Minibinder design against a plasmid stabilization protein

The target was a plasmid stabilization protein, or possibly one domain of it, with this sequence: MSRTVSFHEDAEDELNDAADFYDLESPGLGMSFLDDIQKAIEDIVLFPEAGPLTKGRVRRRVLRKFPYTVIYSLRETEIRILAVAHQKRRPFYWHERQ

The site covered two helices and a strand near the target's N-terminus, and offered both hydrophobic and acidic side chains. The starting binder, 83 residues long, faced it mainly with three strands and had this sequence: MEKYRIFVFIFPLGDGKDKFSLIVNVSKREGEDPVRIRSRSITLNNIDRETVREELQKLAEEFKDYPEVQEAVKRALEKLEKL

Folding the sequences together gives this model.
């Protein structure tokens, strides 16, 4: 049975803030960031167990073009996106997210 | 000029590609106000293609005066037709 997808609210905020940051750097770059996120999550849906474990049962997927990592919980019926984490952020800052 | 920040993600589920997850977030910052205001947040799972289309069309109608939302919905509808 295929898993559904959902975002933690803080992960949505992280997406929006990153997209805003990149648009200030260069027009259109925020859209490129969102496209890369879309592709990363599509890959997670296709191969949910390919992402390395990071802490507990939480897995990660590093973006190809941006210094961000998608942090996700692989559950029985759901892929839950817990964070869209800049690589310079404190490790496991998202640890209380569910 | 104050514009909405929007993302629209559509993920096909399962082998048949007849069920989807739809995730939409629409927010903005006001020019003099640093606070981000969320106008819409949608997470719909296990919905069919027609329901995705209907939700996107409703979003476009709700935000008909905002070109950034119109463009995002247009791109999402184009992606949906390719899935």
């Amino acid at each position: 049975m295929s898993r559904t997808v959902s975002f933690h609210e803080d992960a949505e905020d992280e997406l929006n803030d990153a997209a805003d940051f990149y648009d200030l750097e260069s027009p259109g770059l925020g859209m490129s960031f969102l496209d890369d996120i879309q592709k990363a999550i599509e890959d997670i849906v296709l191969f949910p167990e390919a992402g390395p474990l990071t802490k507990g049962r939480v897995r990660r997927r590093v973006l190809r073009k941006f210094p961000y990592t998608v942090i996700y919980s692989l559950r029985e019926t759901e892929i839950r996106i817990l964070a869209v984490a800049h690589q310079k952020r404190r490790p496991f800052y998202w640890h209380e997210r569910q | 000029m104050e514009k909405y920040r929007i993302f629209v993600f559509i993920f096909p589920l399962g082998d048949g590609k007849d069920k989807f997850s739809l995730i939409v977030n629409v927010s903005k910052r006001e020019g003099e106000d640093p606070v981000r205001i969320r106008s819409r947040s949608i997470t719909l799972n296990n919905i069919d293609r027609e329901t995705v289309r209907e939700e996107l069309q409703k979003l476009a109608e709700e935000f008909k005066d905002y070109p950034e939302v119109q463009e995002a919905v247009k791109r999402a509808l184009e992606k949906l037709e390719k899935l």

None of these binders was made or assayed, so all structures and outcomes are computed. Each trial applied its replacements to the current lead, which at first was the starting binder.

Making Val8Thr left predicted binding about where it was. Position 8, on the binder's first strand, only grazed target Gln38 with either side chain, so the new hydroxyl had little to act on. The replacement was not kept.

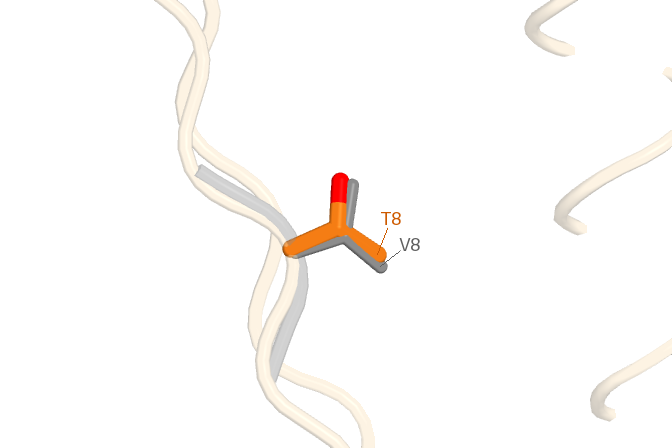
Val8Thr, with the old side chain in gray and the new one in orange; target residues, blue in these close-ups, are too distant to be drawn here. Only one of the repeated predictions is pictured each time, with dashes for its possible hydrogen bonds; the text counts only contacts that most of the models share.

Consider Phe9Asp, which greatly worsened predicted binding. The first-strand phenylalanine had rested against target Phe7, Leu15, Leu34, Ile37 and Gln38. Aspartate kept only Gln38 and sat near the like charge of target Glu42. Uncovering a hydrophobic patch and adding repulsion probably both contributed.

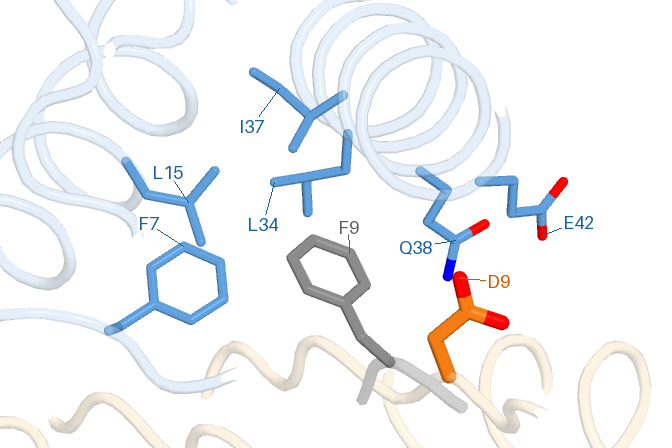
Phe9Asp, with target Phe7, Leu15, Leu34, Ile37, Gln38 and Glu42.

When Phe9Lys+Arg36Gln was introduced, modelled binding was severely weakened, and the binder could not be placed reliably. The pair removed both the ring from the hydrophobic patch and a loop arginine that had formed salt bridges with target Asp17 and Asp20. Either loss could have mattered.

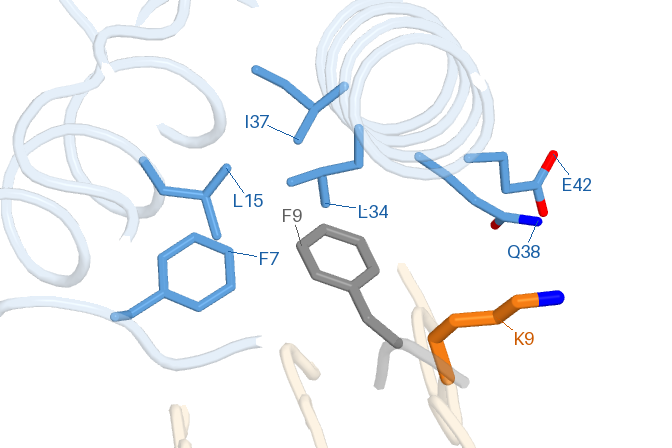
Phe9Lys, with target Phe7, Leu15, Leu34, Ile37, Gln38 and Glu42.

With Phe11Ile+Lys79His, the binder was predicted to hold the target more firmly. On the first strand, Phe11 had touched target Val5, Gln38, Ile41 and Glu42, whereas isoleucine lay against Ile41, Glu42 and Val45. On the binder's second helix, histidine exchanged the lysine's salt bridge with target Glu42 for hydrogen bonds to Gln38 and Glu42. Binder Phe9 also reached target Ile41. The smaller, branched side chain may have fitted the helix surface better, but neither replacement was tested alone. Both were carried forward in the new lead.

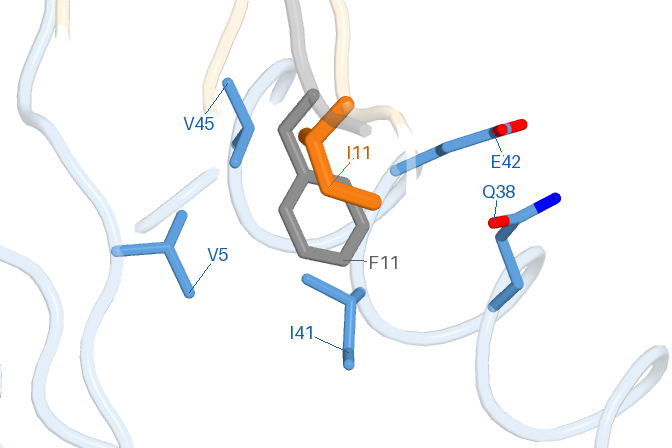
Phe11Ile, with target Val5, Gln38, Ile41, Glu42 and Val45.

Predicted binding for Phe7His+Arg38Ser was worse than that of the current lead. Binder Phe7, on the first strand, had lain against target Glu12, Leu15, Asn16 and Leu34. Histidine kept Leu34 and hydrogen-bonded to Asn16. On the third strand, serine lost the arginine's salt bridges to target Glu12 and Asp13 and its hold on Glu9. Hydrophobic contact and charge pairing declined together, so their effects could not be separated.

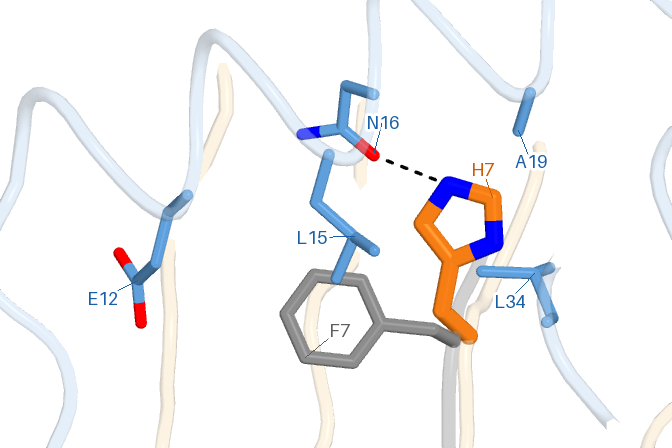
Phe7His, with target Glu12, Leu15, Asn16, Ala19 and Leu34.

Making Ile11Asn+Asn25Gln lowered predicted binding. Asparagine at position 11 kept target Val45 and hydrogen-bonded to the backbone of Arg3, but left Ile41 and Glu42. On the second strand, the longer Gln25 kept a hydrogen bond to target Asn16 and lost the one to Glu12. The binder also shifted. A polar side chain may have been a poor partner for target Ile41, though either replacement could have been responsible.

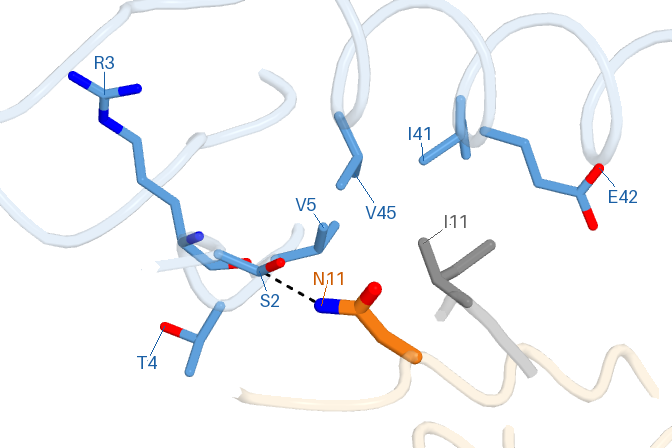
Ile11Asn, with target Arg3, Val5, Ile41, Glu42 and Val45.

Consider Lys28Glu, which improved predicted binding. Neither side chain at this second-strand position made lasting contact with the target. Elsewhere, binder Arg29 regained a salt bridge to target Asp20 that had lapsed with Phe11Ile+Lys79His, Arg36 hydrogen-bonded to the backbone of target Asp13, and Ser41 to target Glu12. Binder Gly14 let go of target Ser2, and Arg38 of target Glu9. The benefit was presumably indirect, perhaps through the positioning of neighboring side chains. Glu28 was carried forward in the new lead.

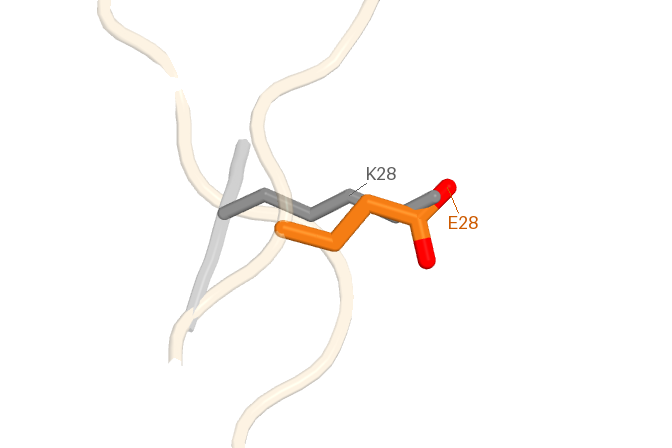
Lys28Glu, with no target residue close enough to be drawn.

When Ile6Val was introduced, predicted binding was essentially unchanged, and the lead stayed as it was. Both first-strand side chains merely brushed target Leu34, so removing a methyl group took little from the interface.

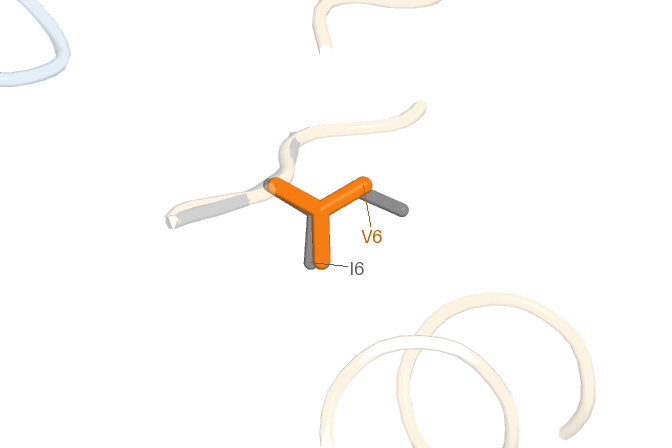
Ile6Val, with no target residue near enough to show.

With Val8Ile, the binder was expected to hold the target about as firmly. Isoleucine skimmed target Gln38 just as valine and threonine had, suggesting that this position tolerated modest changes in size and polarity. Val8 stayed.

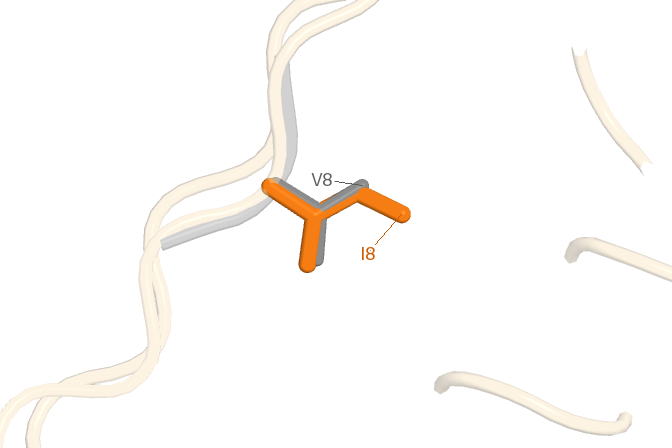
Val8Ile, with no target residue within drawing range.

Predicted binding for Leu13Tyr+Ser27Thr was about equal to that of the current lead. In the loop after the first strand, Leu13 had touched target Thr4 and made a backbone hydrogen bond to Ser2, while tyrosine simply leaned on Ser2. On the second strand, threonine preserved the serine's hydrogen bond to target Asn16, as suited another small hydroxyl side chain. Neither replacement was kept.

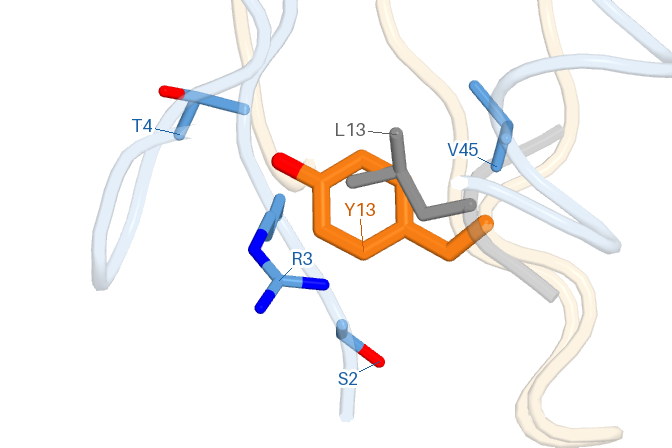
Leu13Tyr, with target Ser2, Arg3, Thr4 and Val45.

Making Ser21Ala left modelled binding much the same. Alanine, on the second strand, still touched target Val5 but could not form the serine's hydrogen bond to its backbone. That bond therefore appeared dispensable, although the lead retained Ser21.

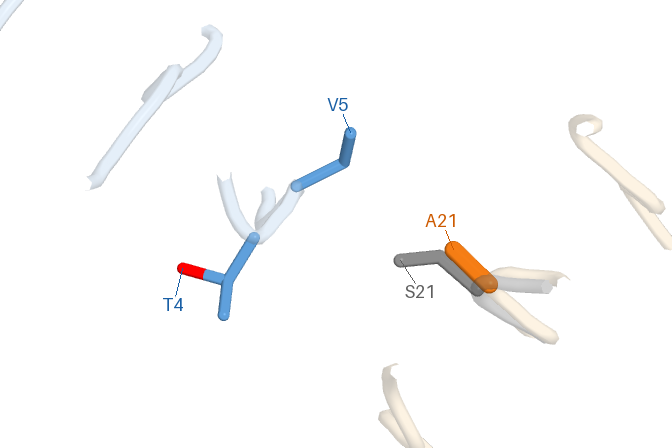
Ser21Ala, with target Thr4 and Val5.

Consider Ile10His+Asp15Ser, which sharply worsened predicted binding. Position 10, on the first strand, kept its backbone hydrogen bond to target Gln38, and loop position 15 lost only a glancing contact with target Ser2. However, the binder shifted, separating its Arg5 from target Asn16, its Phe7 from target Glu12 and its Ile11 from target Gln38. Contacts at the replaced positions did not explain so large a drop.

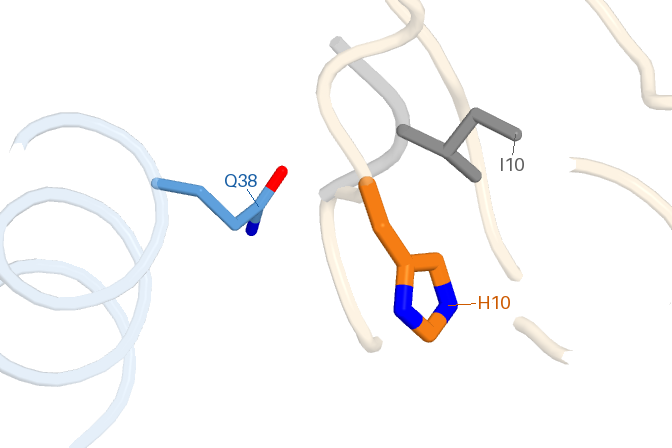
Ile10His, with target Gln38.

When Arg5Asp+Asp15Phe was introduced, predicted binding was greatly weakened. Arg5, on the first strand, had stretched across target Asn16 and Ala19 and formed salt bridges with Asp20 and Asp23. Aspartate kept only Asn16 and brought a negative charge close to Asp20. Binder Phe15 gained a contact with target Leu46. Reversing the charge beside an acidic patch was the likelier cause, though it was not tested alone.

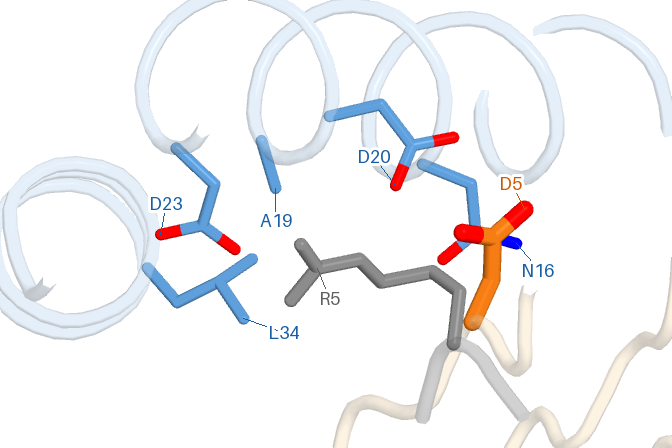
Arg5Asp, with target Asn16, Ala19, Asp20, Asp23 and Leu34.

With Leu13Lys+Asn25Tyr, the binder was predicted to hold the target far less firmly. Lysine made only fleeting contact with target Ser2, Arg3 and Thr4, losing the leucine's firmer hold. Tyrosine gave up the asparagine's hydrogen bonds to target Glu12 and Asn16, lying against them instead and bonding to Asp13. A bulky ring may have disturbed this polar cluster, or lysine may have been unwelcome near target Arg3.

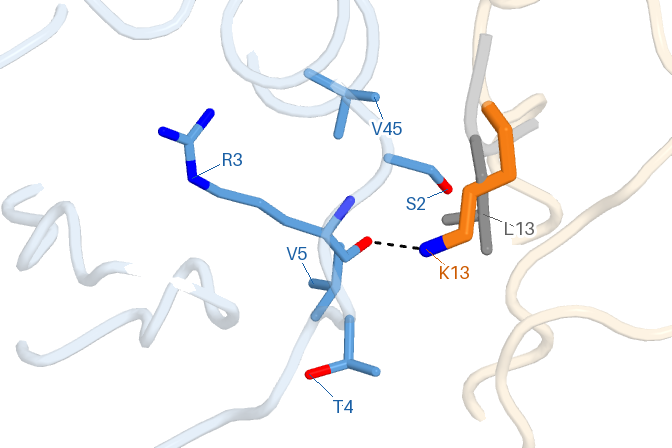
Leu13Lys, with target Ser2, Arg3, Thr4, Val5 and Val45.

Predicted binding for Ile42Glu was about level with that of the current lead. Neither residue at this third-strand position engaged the target, which probably explained why a new charge mattered so little. It was not adopted.

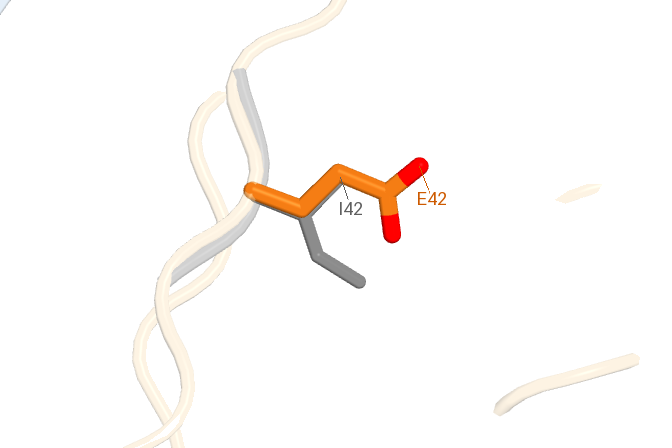
Ile42Glu, with no target residue close enough to appear.

Making Arg29Lys reduced predicted binding. The second-strand arginine had formed a salt bridge with target Asp20, which lysine scarcely reached. Positive charge alone was apparently insufficient, and arginine's longer reach and broad guanidinium group may have suited the gap better. Since earlier leads had not always held this bridge, accompanying losses may also have counted: binder Ile11 left target Gln38, and Arg36 lost its bond to the backbone of target Asp13.

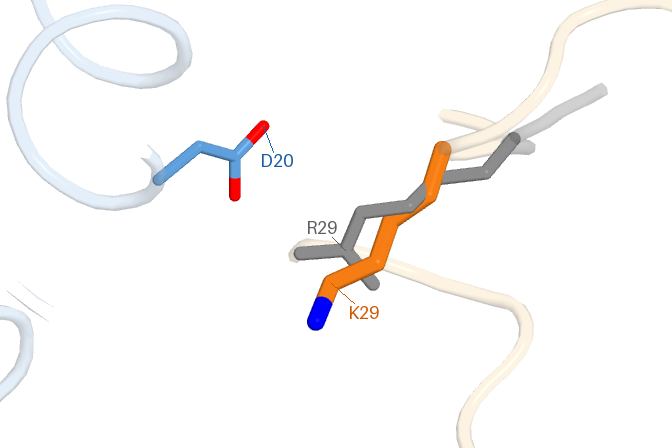
Arg29Lys, with target Asp20.

Consider Ile10Val+Arg36Pro, which worsened modelled binding. Valine preserved the backbone hydrogen bond to target Gln38. Proline lost everything the loop arginine had supplied: salt bridges to target Asp17 and Asp20, contact with Asn16 and a hydrogen bond to the backbone of Asp13. That loss was the more plausible cause, although the two replacements were not separated.

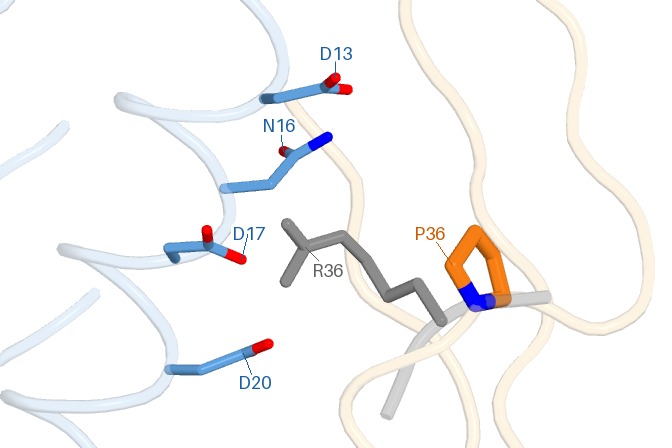
Arg36Pro, with target Asp13, Asn16, Asp17 and Asp20.

When Phe7His+Ile23Leu was introduced, predicted binding was weakened. On the second strand, leucine touched target Val5 and Phe7 just as isoleucine had. Histidine stayed against target Leu15 and Leu34 and hydrogen-bonded to Asn16, but no longer touched Glu12. The larger chemical change was thus at binder position 7.

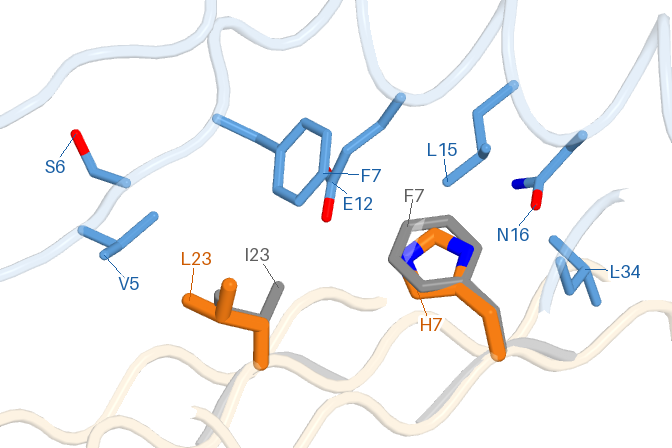
Phe7His+Ile23Leu, with target Val5, Phe7, Glu12, Leu15, Asn16 and Leu34.

With Phe7His alone, the binder was predicted to hold the target less firmly, so this replacement could account for the decline in both pairs that included it. Histidine reached target Glu12, Leu15 and Leu34 and hydrogen-bonded to Asn16, covering much the same surface as phenylalanine. Its smaller, more polar ring was probably a poorer match for the leucines, and the hydrogen bond did not compensate.

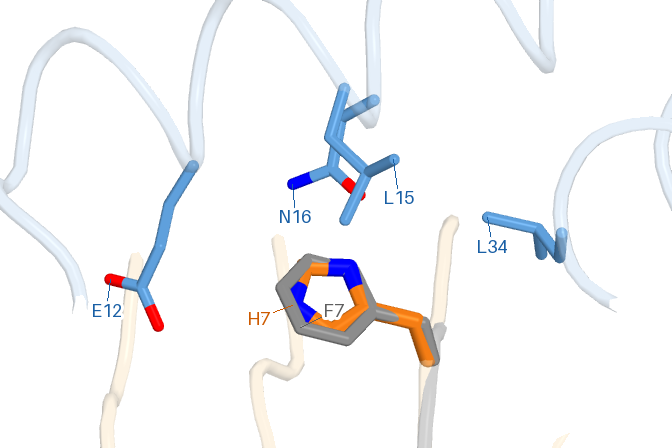
Phe7His, with target Glu12, Leu15, Asn16 and Leu34.

The best design overall carried Phe11Ile+Lys79His+Lys28Glu. Its interface was modelled with confidence, and its predicted binding was far better than the starting binder's. Its sequence was: MEKYRIFVFIIPLGDGKDKFSLIVNVSEREGEDPVRIRSRSITLNNIDRETVREELQKLAEEFKDYPEVQEAVKRALEHLEKL

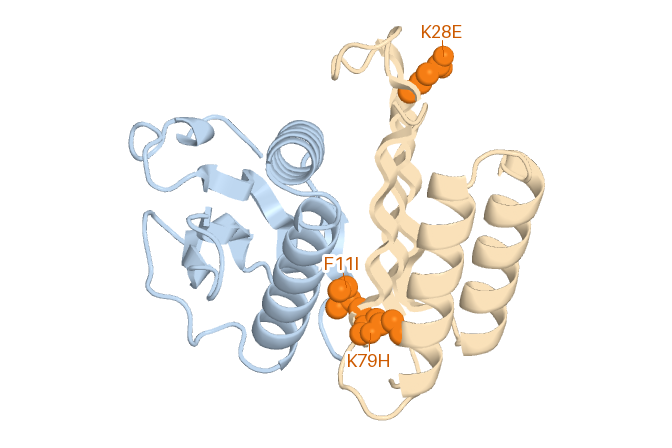
The final complex, with the target in pale blue, the binder in pale orange and the side chains that differ from the start as orange spheres.

The predictions favored a hydrophobic center on the binder's first strand, with phenylalanine at positions 7 and 9 covering target Leu15, Leu34 and their neighbors. Isoleucine at 11, against target Ile41 and Val45, was favored in combination with histidine at 79 beside target Glu42. Around this center, they favored arginine at binder positions 5, 29 and 36, facing the acidic patch of target Asp17, Asp20 and Asp23, and small hydrogen-bonding side chains at 25 and 27 near target Asn16. The evidence for positions 5, 25 and 36 came only from paired replacements. Glutamate at 28 helped without touching the target, while binder positions 6, 8, 21 and 42 tolerated the changes tried.

The predictions argued against polar or charged residues in the hydrophobic center, negative charge next to target Asp20 or Glu42, and shortening or removing those three arginines, even where lysine preserved the charge.